Mutating a minibinder against a Leptospira sporulation and cell division repeat protein

The surface this binder covered was a stretch of beta strands and neighboring loops, mixing aromatic, proline and polar residues, on the sporulation and cell division repeat protein of Leptospira interrogans. All structures were computed, and every statement about binding is a prediction from a modeled interface, not a measurement.

Target sequence: MNSKESISGVNGDSKILYPPQAGETNYLVVVGTSDSLQAVGLGKRILMARNEFKGRIFRSSKGELYLGYFYSEEEAKEALEKIQPLNDPLFHSAKVRALKL

Starting binder, 85 residues: QIYVRQRIYLRGTDEDGEEVEIEFELKGPANKEDRKKLKRLERINKKYRKNPSKELQKEMIRLMRELADGGLMLGSLRMRRIKKQ

Three binder strands, a loop and the second helix met the target. A script chose the mutations, and each mutant was compared with the parent, meaning the best design up to that point.

Where Glu15Gln, Lys27Arg and Ala68Val were made, the binder's predicted affinity slipped. Its loop residue Glu15 had rested against target Arg97 and hydrogen bonded to the backbone of target Ala98, while the other two positions made little or no contact. Losing a negative charge beside an arginine may have hurt, but the mutant could not be placed reliably on the target.

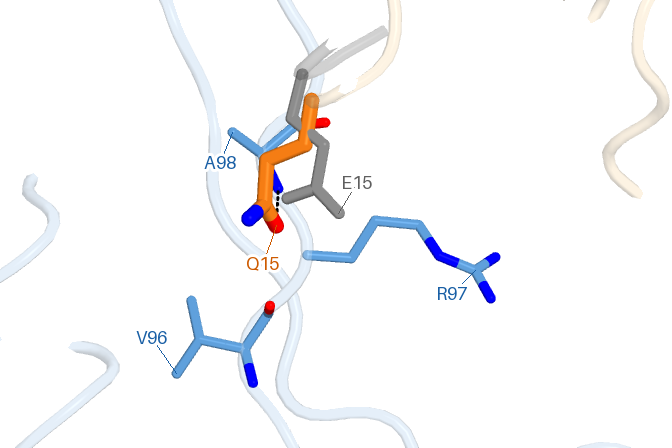
Glu15Gln near target Val96, Arg97 and Ala98, with the old side chain gray, the new one orange and target residues blue. Only one of the repeated predictions is pictured each time, with dashes for its possible hydrogen bonds; some don't hold up in repeat predictions, and the text doesn't count them.

Arg65Pro and Leu74Asp, compared with the parent, produced much looser predicted binding. Binder Arg65, in the second helix, had touched target Pro19, and Leu74, in the third strand, had touched target Ile16. No dependable complex emerged. Proline disrupts helices and aspartate is costly to bury against a greasy side chain, so either could have been responsible.

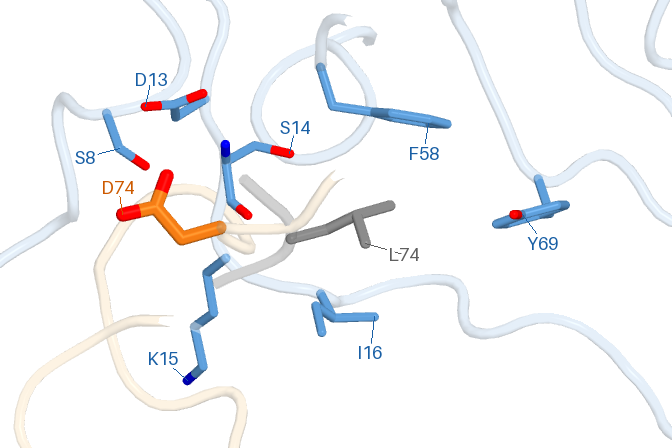
Leu74Asp laid onto the parent's pose, near target Lys15, Ile16, Phe58 and Tyr69.

When Phe24Tyr, Arg65Lys and Asp69Asn were introduced, modeled binding was weakened. Phe24, on the binder's second strand, had sat against target Pro20 and Tyr69, where an added hydroxyl might have been awkward. In the helix, Arg65 had met target Pro19 and Asp69 had only grazed target Lys15. The mutant's position was too uncertain to assign blame.

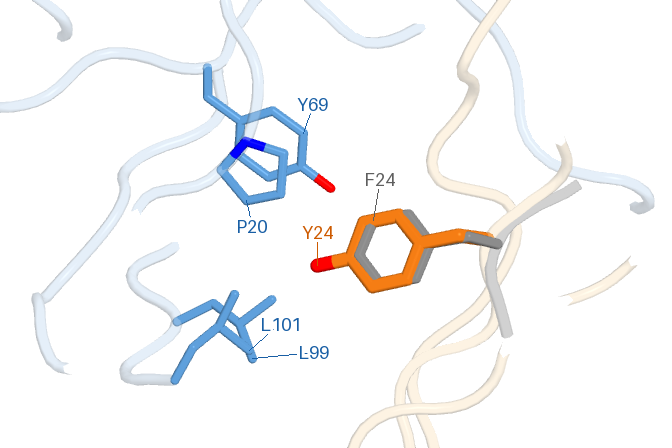
Phe24Tyr laid onto the parent's pose, near target Pro20, Tyr69, Leu99 and Leu101.

Glu15Arg, Leu74Ala and Leu77Met together were predicted to be very unfavorable. The first put a positive charge beside target Arg97, and the second removed most of the side chain that had covered target Ile16. Binder Leu77 had only brushed target Arg59 through Ser61. Repulsion and lost hydrophobic contact were plausible causes, though no trustworthy pose was available to check.

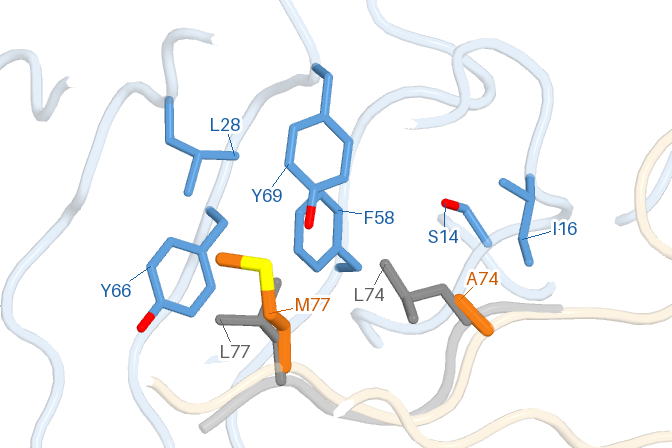
Leu77Met and Leu74Ala laid onto the parent's pose, near target Ile16, Leu28, Phe58, Tyr66 and Tyr69.

With Lys27Ser, Ala68Val and Gly75Gln, computed affinity fell sharply, and the binder found no settled position. Its strand residues Lys27 and Gly75 had made no consistent contact, and Ala68 had just reached target Lys15, so the contacts did not explain the loss.

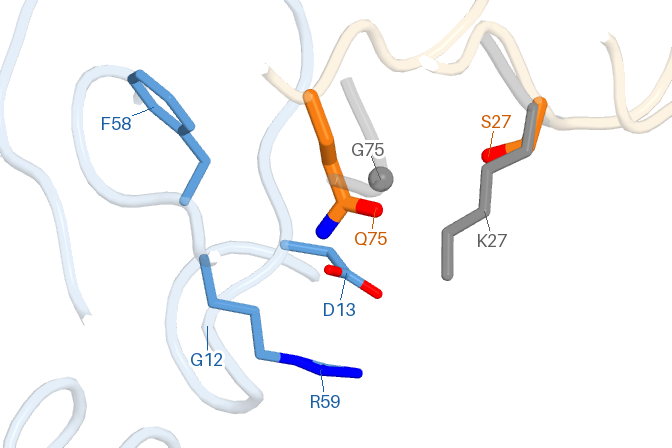
Gly75Gln and Lys27Ser laid onto the parent's pose, near target Gly12, Asp13, Phe58 and Arg59.

Phe24Trp and Ala68Trp gave looser predicted binding than the parent. One enlarged the ring lying against target Pro20 and Tyr69, and the other put a large ring on the helix near target Lys15. Crowding was possible at either site, but the modeled arrangement was unreliable.

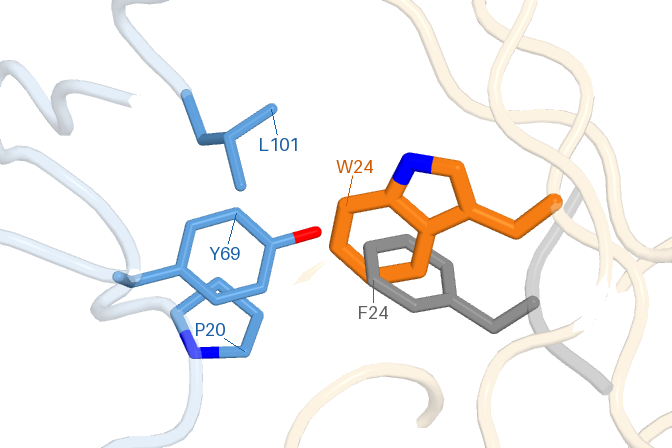
Phe24Trp near target Pro20, Tyr69 and Leu101.

When Phe24Tyr and Leu72Gln went into the parent, predicted binding was greatly weakened, again without a credible pose. Binder Leu72, in a loop, had hardly touched target Lys15. Both mutations added polarity to hydrophobic side chains, which could have disturbed the contact with target Pro20 and Tyr69 or the binder's own fold.

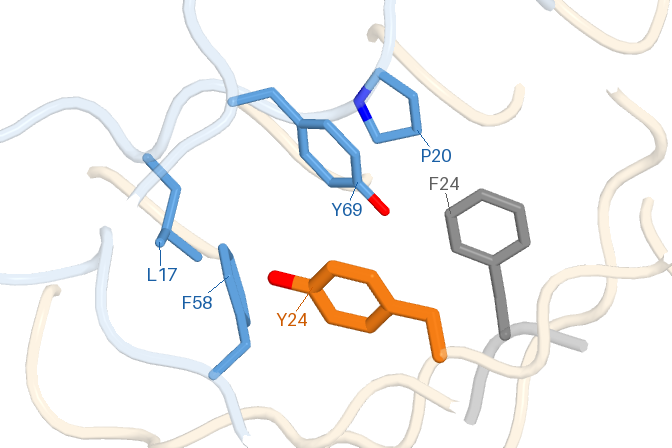
Phe24Tyr near target Leu17, Pro20, Phe58 and Tyr69.

Gly12Ala, Ile61Val and Arg78Phe were favorable for predicted binding, and this mutant became the parent. On the binder's first strand, Ala12 pressed against target Leu101, which glycine had scarcely reached, while Val61 in the helix kept its contact with target Ala22. Arg78 had sat near the equally positive target Lys62, whereas Phe78 lightly touched target Ser60 and Ser61. Relief of repulsion and the extra methyl may both have helped. Binder Leu74 also gained target Pro19, while Ile22 drew back from target Leu99.

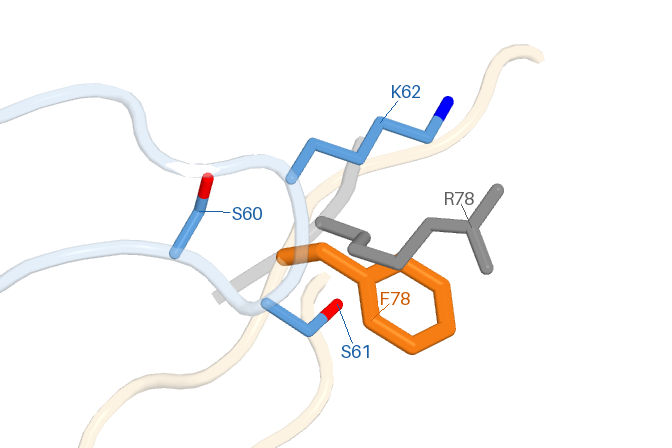
Arg78Phe near target Ser60, Ser61 and Lys62.

Where Glu15Asp, Met73Gln and Leu74Met were made, modeled affinity dropped, and the binder shifted. Asp15 stayed against target Arg97 but lost the backbone-to-backbone hydrogen bond with target Ala98. Gln73 gave up methionine's contacts with target Asp13 and Lys15. Met74 still touched target Ile16 and Pro19 but lost its backbone bond to Ile16. The hold had apparently loosened in several places.

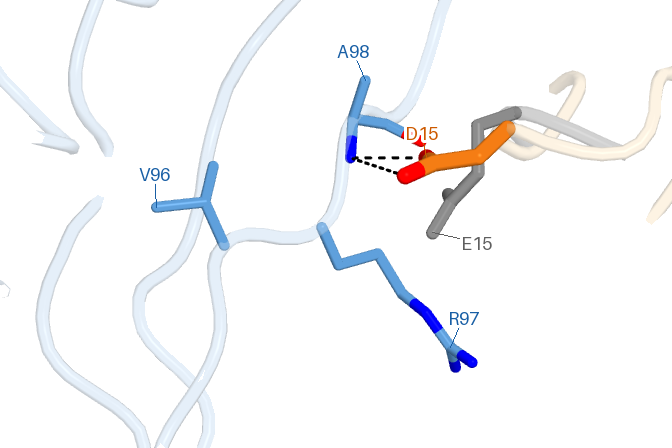
Glu15Asp near target Val96, Arg97 and Ala98.

Leu10His, Asp14Ser and Met73Asp produced far looser predicted binding, with no convincing complex. On the binder's first strand, Leu10 had grazed target Pro20 and Asp14 had formed a salt bridge with target Arg97. Serine could not keep that bridge, and Asp73 brought a negative charge toward target Asp13, so electrostatics may have contributed.

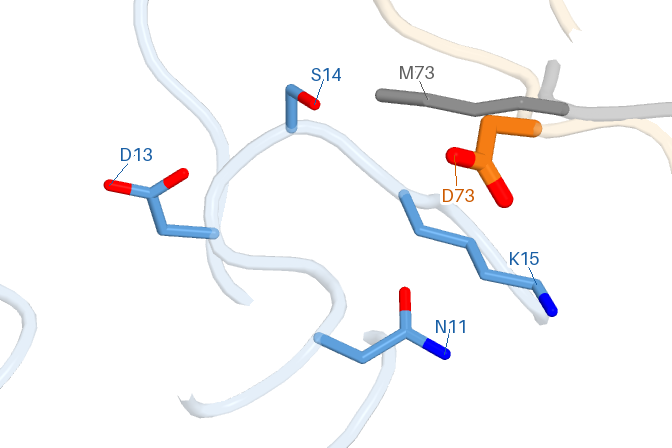
Met73Asp near target Asn11, Asp13, Ser14 and Lys15.

When Phe24Tyr, Val61Leu and Met79Phe were introduced, computed binding was severely weakened. Tyr24 hydrogen bonded to target Tyr69, and Leu61 still touched target Ala22. However, Met79 on the third strand had nestled against target Tyr66 and Leu99, and Phe79 only skimmed target Ser61. The binder also lost contacts with target Lys15 and Pro19 and its backbone bond to target Ile16. The rigid ring perhaps did not fit where methionine had.

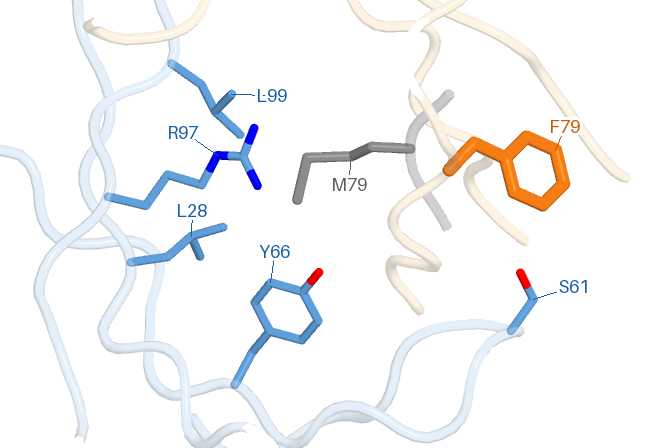
Met79Phe near target Leu28, Ser61, Tyr66, Arg97 and Leu99.

Ile22Trp, Val61Trp and Met73Tyr were strongly unfavorable in the prediction and left the pose unresolved. Binder Ile22 had loosely bordered target Tyr69, Leu99 and Leu101, Val61 had met target Ala22, and Met73 had met target Asp13 and Lys15. Three new aromatics may have been too much bulk, particularly where a small valine had sufficed.

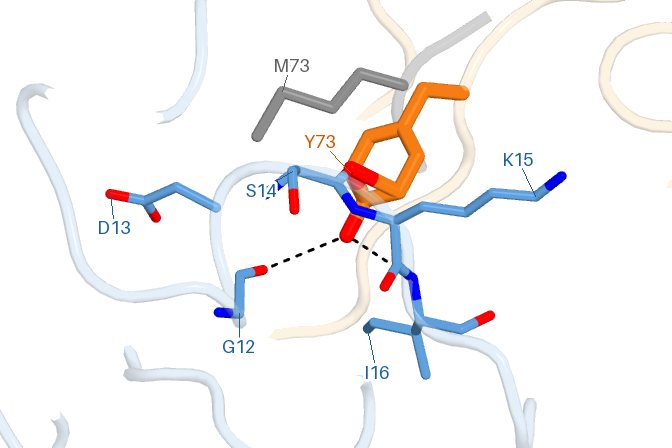
Met73Tyr near target Asp13, Ser14, Lys15 and Ile16.

With Ala68Ile and Ser76Pro, predicted affinity climbed steeply, and both were carried forward. Ala68 had made no lasting contact, but Ile68 reached from the helix to target Tyr18 and Pro19. On the third strand, Ser76 had touched target Phe58 and hydrogen bonded to target Tyr69, whereas Pro76 lay against target Leu17 and Phe58. The binder shifted, bringing its Leu10 onto target Pro20 and Leu101 and giving up backbone pairing with target Ile16 and Ala98. New hydrophobic contact probably outweighed the lost hydrogen bonds, though neither mutation was tested alone.

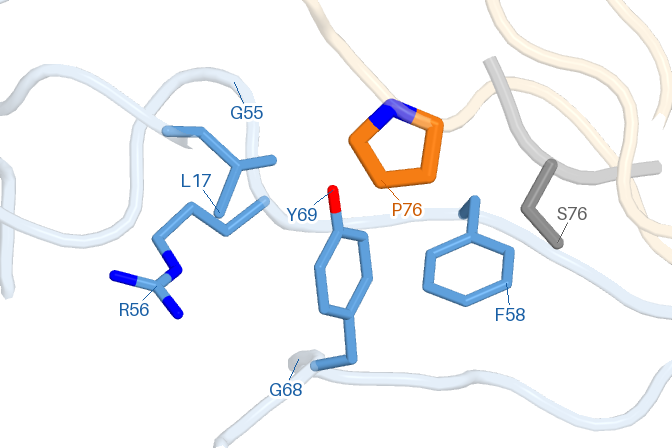
Ser76Pro near target Leu17, Gly55, Arg56, Phe58 and Tyr69.

Ile22Leu, Gly75Gln and Met79Gln produced tighter predicted binding, making this mutant the parent. Leu22 settled against target Tyr69, where isoleucine had only brushed target Phe58 and Leu99. Gln79 gave up methionine's contacts with those two residues but stayed against target Tyr66, kept the backbone bonds to target Arg59 and Ser61, and added a hydrogen bond to Tyr69. Binder Pro76 also reached that tyrosine, so engaging it more fully may have explained the gain. Gln75, earlier part of a much weaker prediction, only grazed target Gly55.

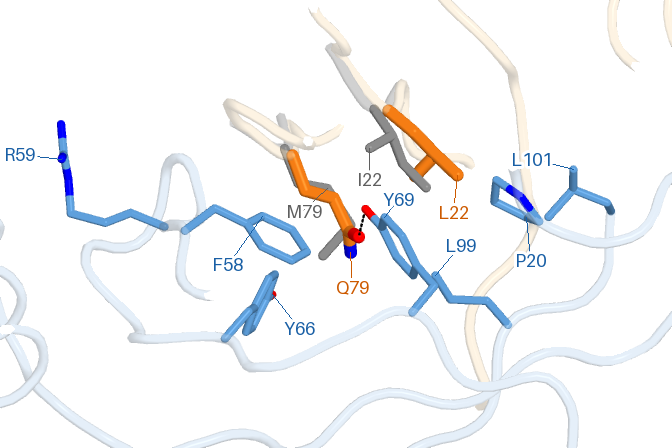
Met79Gln and Ile22Leu near target Phe58, Arg59, Tyr66, Tyr69 and Leu99.

When Ile68Val, Phe78Glu and Gln79Ile were introduced, modeled binding was weakened. Val68 still met target Tyr18, but Glu78 touched only target Ser61, where phenylalanine had covered Arg59 through Ser61. Ile79 kept the backbone pairing and gained target Phe58, yet its side chain could not hydrogen bond to target Tyr69. Binder Leu22 and Pro76 also left that tyrosine, again suggesting that it mattered.

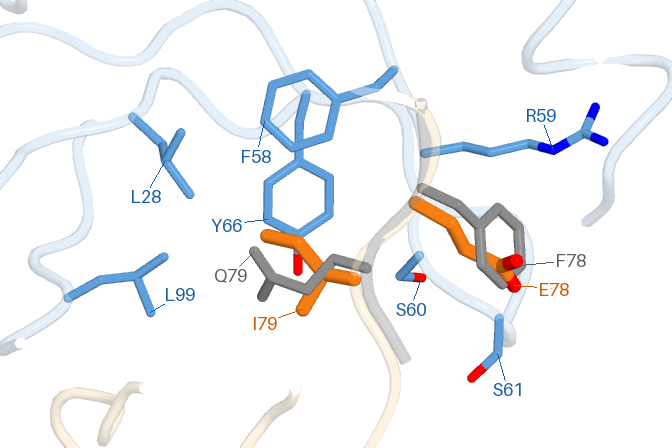
Gln79Ile and Phe78Glu near target Phe58, Arg59, Ser60, Ser61 and Tyr66.

Asp14Trp, Gln75Asn and Arg81Gln were unfavorable for predicted binding. Trp14 spread over target Leu28, Tyr66 and Arg97 through Leu99, where aspartate had made only light contact. Asn75 remained peripheral, and Gln81 removed a like charge near target Lys62. But binder Glu15 lost its contact and salt bridge with target Arg97, and Leu10 left target Pro20. The tryptophan may have displaced more useful interactions than it supplied.

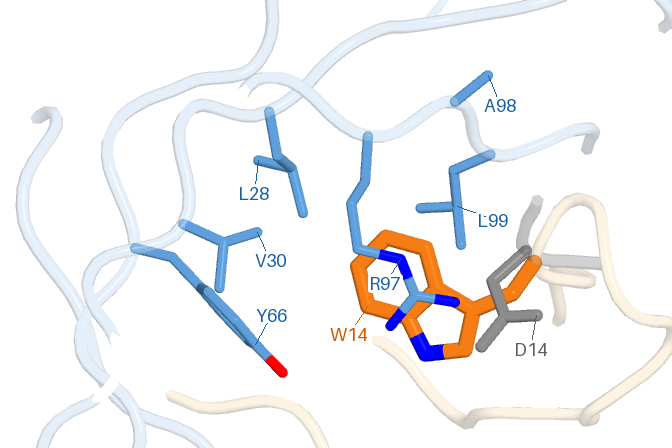
Asp14Trp near target Leu28, Tyr66, Arg97, Ala98 and Leu99.

Where Arg65Lys, Leu74Phe and Phe78Tyr were made, predicted affinity was preserved, and the parent was kept. Lys65 retained target Pro19 but lost arginine's contact with target Tyr18 and hydrogen bond to target Tyr71. Phe74 added target Leu17 to leucine's contacts with Tyr18 and Pro19, while Tyr78 kept target Ser60 and Ser61 but not Arg59. The gains and losses may have canceled.

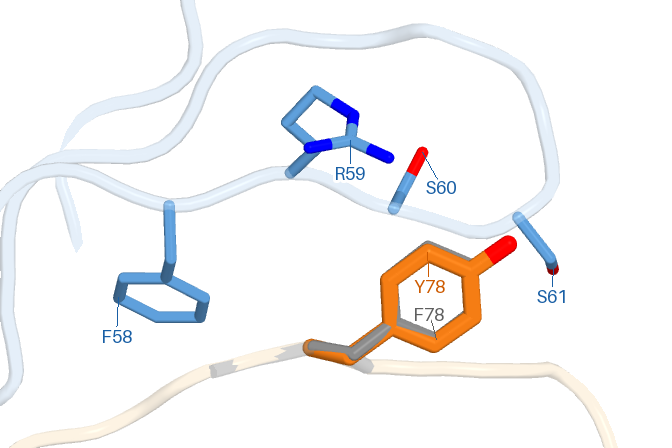
Phe78Tyr near target Phe58, Arg59, Ser60 and Ser61.

Thr13Trp, Leu22Trp and Met64Leu produced about equivalent predicted binding and were not kept. Trp13 preserved the backbone bond to target Lys100 and added target Leu101, and Leu64 touched target Pro19 as methionine had. Trp22 reached beyond target Tyr69 to Pro20, Leu28, Phe58, Leu99 and Leu101, so tryptophan could fit here in this parent. Binder Gln79 lost its hydrogen bond to Tyr69 and Leu74 left target Tyr18, perhaps offsetting the added contact.

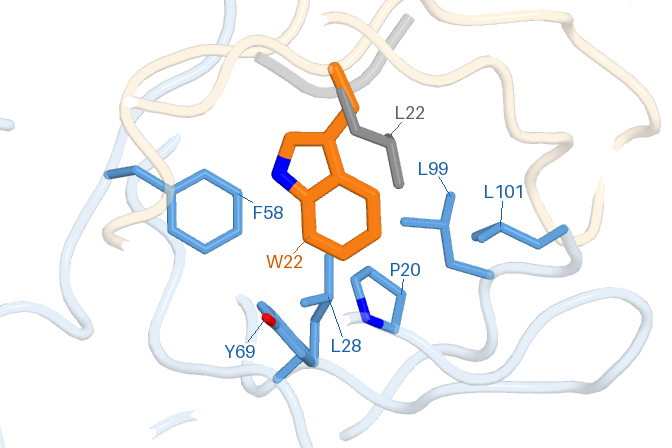
Leu22Trp near target Pro20, Leu28, Phe58, Tyr69, Leu99 and Leu101.

The best design was therefore the fourteenth mutant, carrying Gly12Ala, Ile22Leu, Ile61Val, Ala68Ile, Gly75Gln, Ser76Pro, Arg78Phe and Met79Gln. It was predicted to bind far better than the starting binder, with a confidently modeled interface.

Final binder: QIYVRQRIYLRATDEDGEEVELEFELKGPANKEDRKKLKRLERINKKYRKNPSKELQKEMVRLMRELIDGGLMLQPLFQRRIKKQ

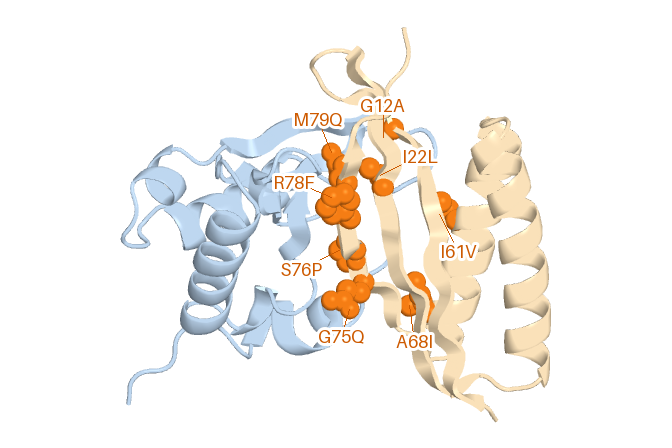
The final complex, with the target pale blue, the binder pale orange and side chains differing from the start as orange spheres.

Mutations always came in groups, so the preferences at single positions remained inferences. The predictions favored hydrophobic cover for the target's loop from Leu17 to Ala22, supplied by binder Leu10, Phe24, Met64, Ile68, Leu74, Pro76 and a compact Val61, with Arg65 and Asp69 adding hydrogen bonds to target Tyr71 and Tyr18. Around target Tyr69, they favored nonpolar residues at binder positions 22, 24 and 76 and a hydrogen-bonding glutamine at 79. They also favored backbone pairing from binder positions 13 and 79, a small Ala12 against target Leu99 and Leu101, acidic Glu15 and Asp16 beside target Arg97, and an uncharged aromatic at 78 over target Ser60 and Ser61.

The predictions went against mutants that replaced binder Glu15 or Phe24, enlarged Val61, made position 74 small or charged, or put phenylalanine or isoleucine at 79. Adding tryptophan never improved predicted binding, even where it covered much more of the target.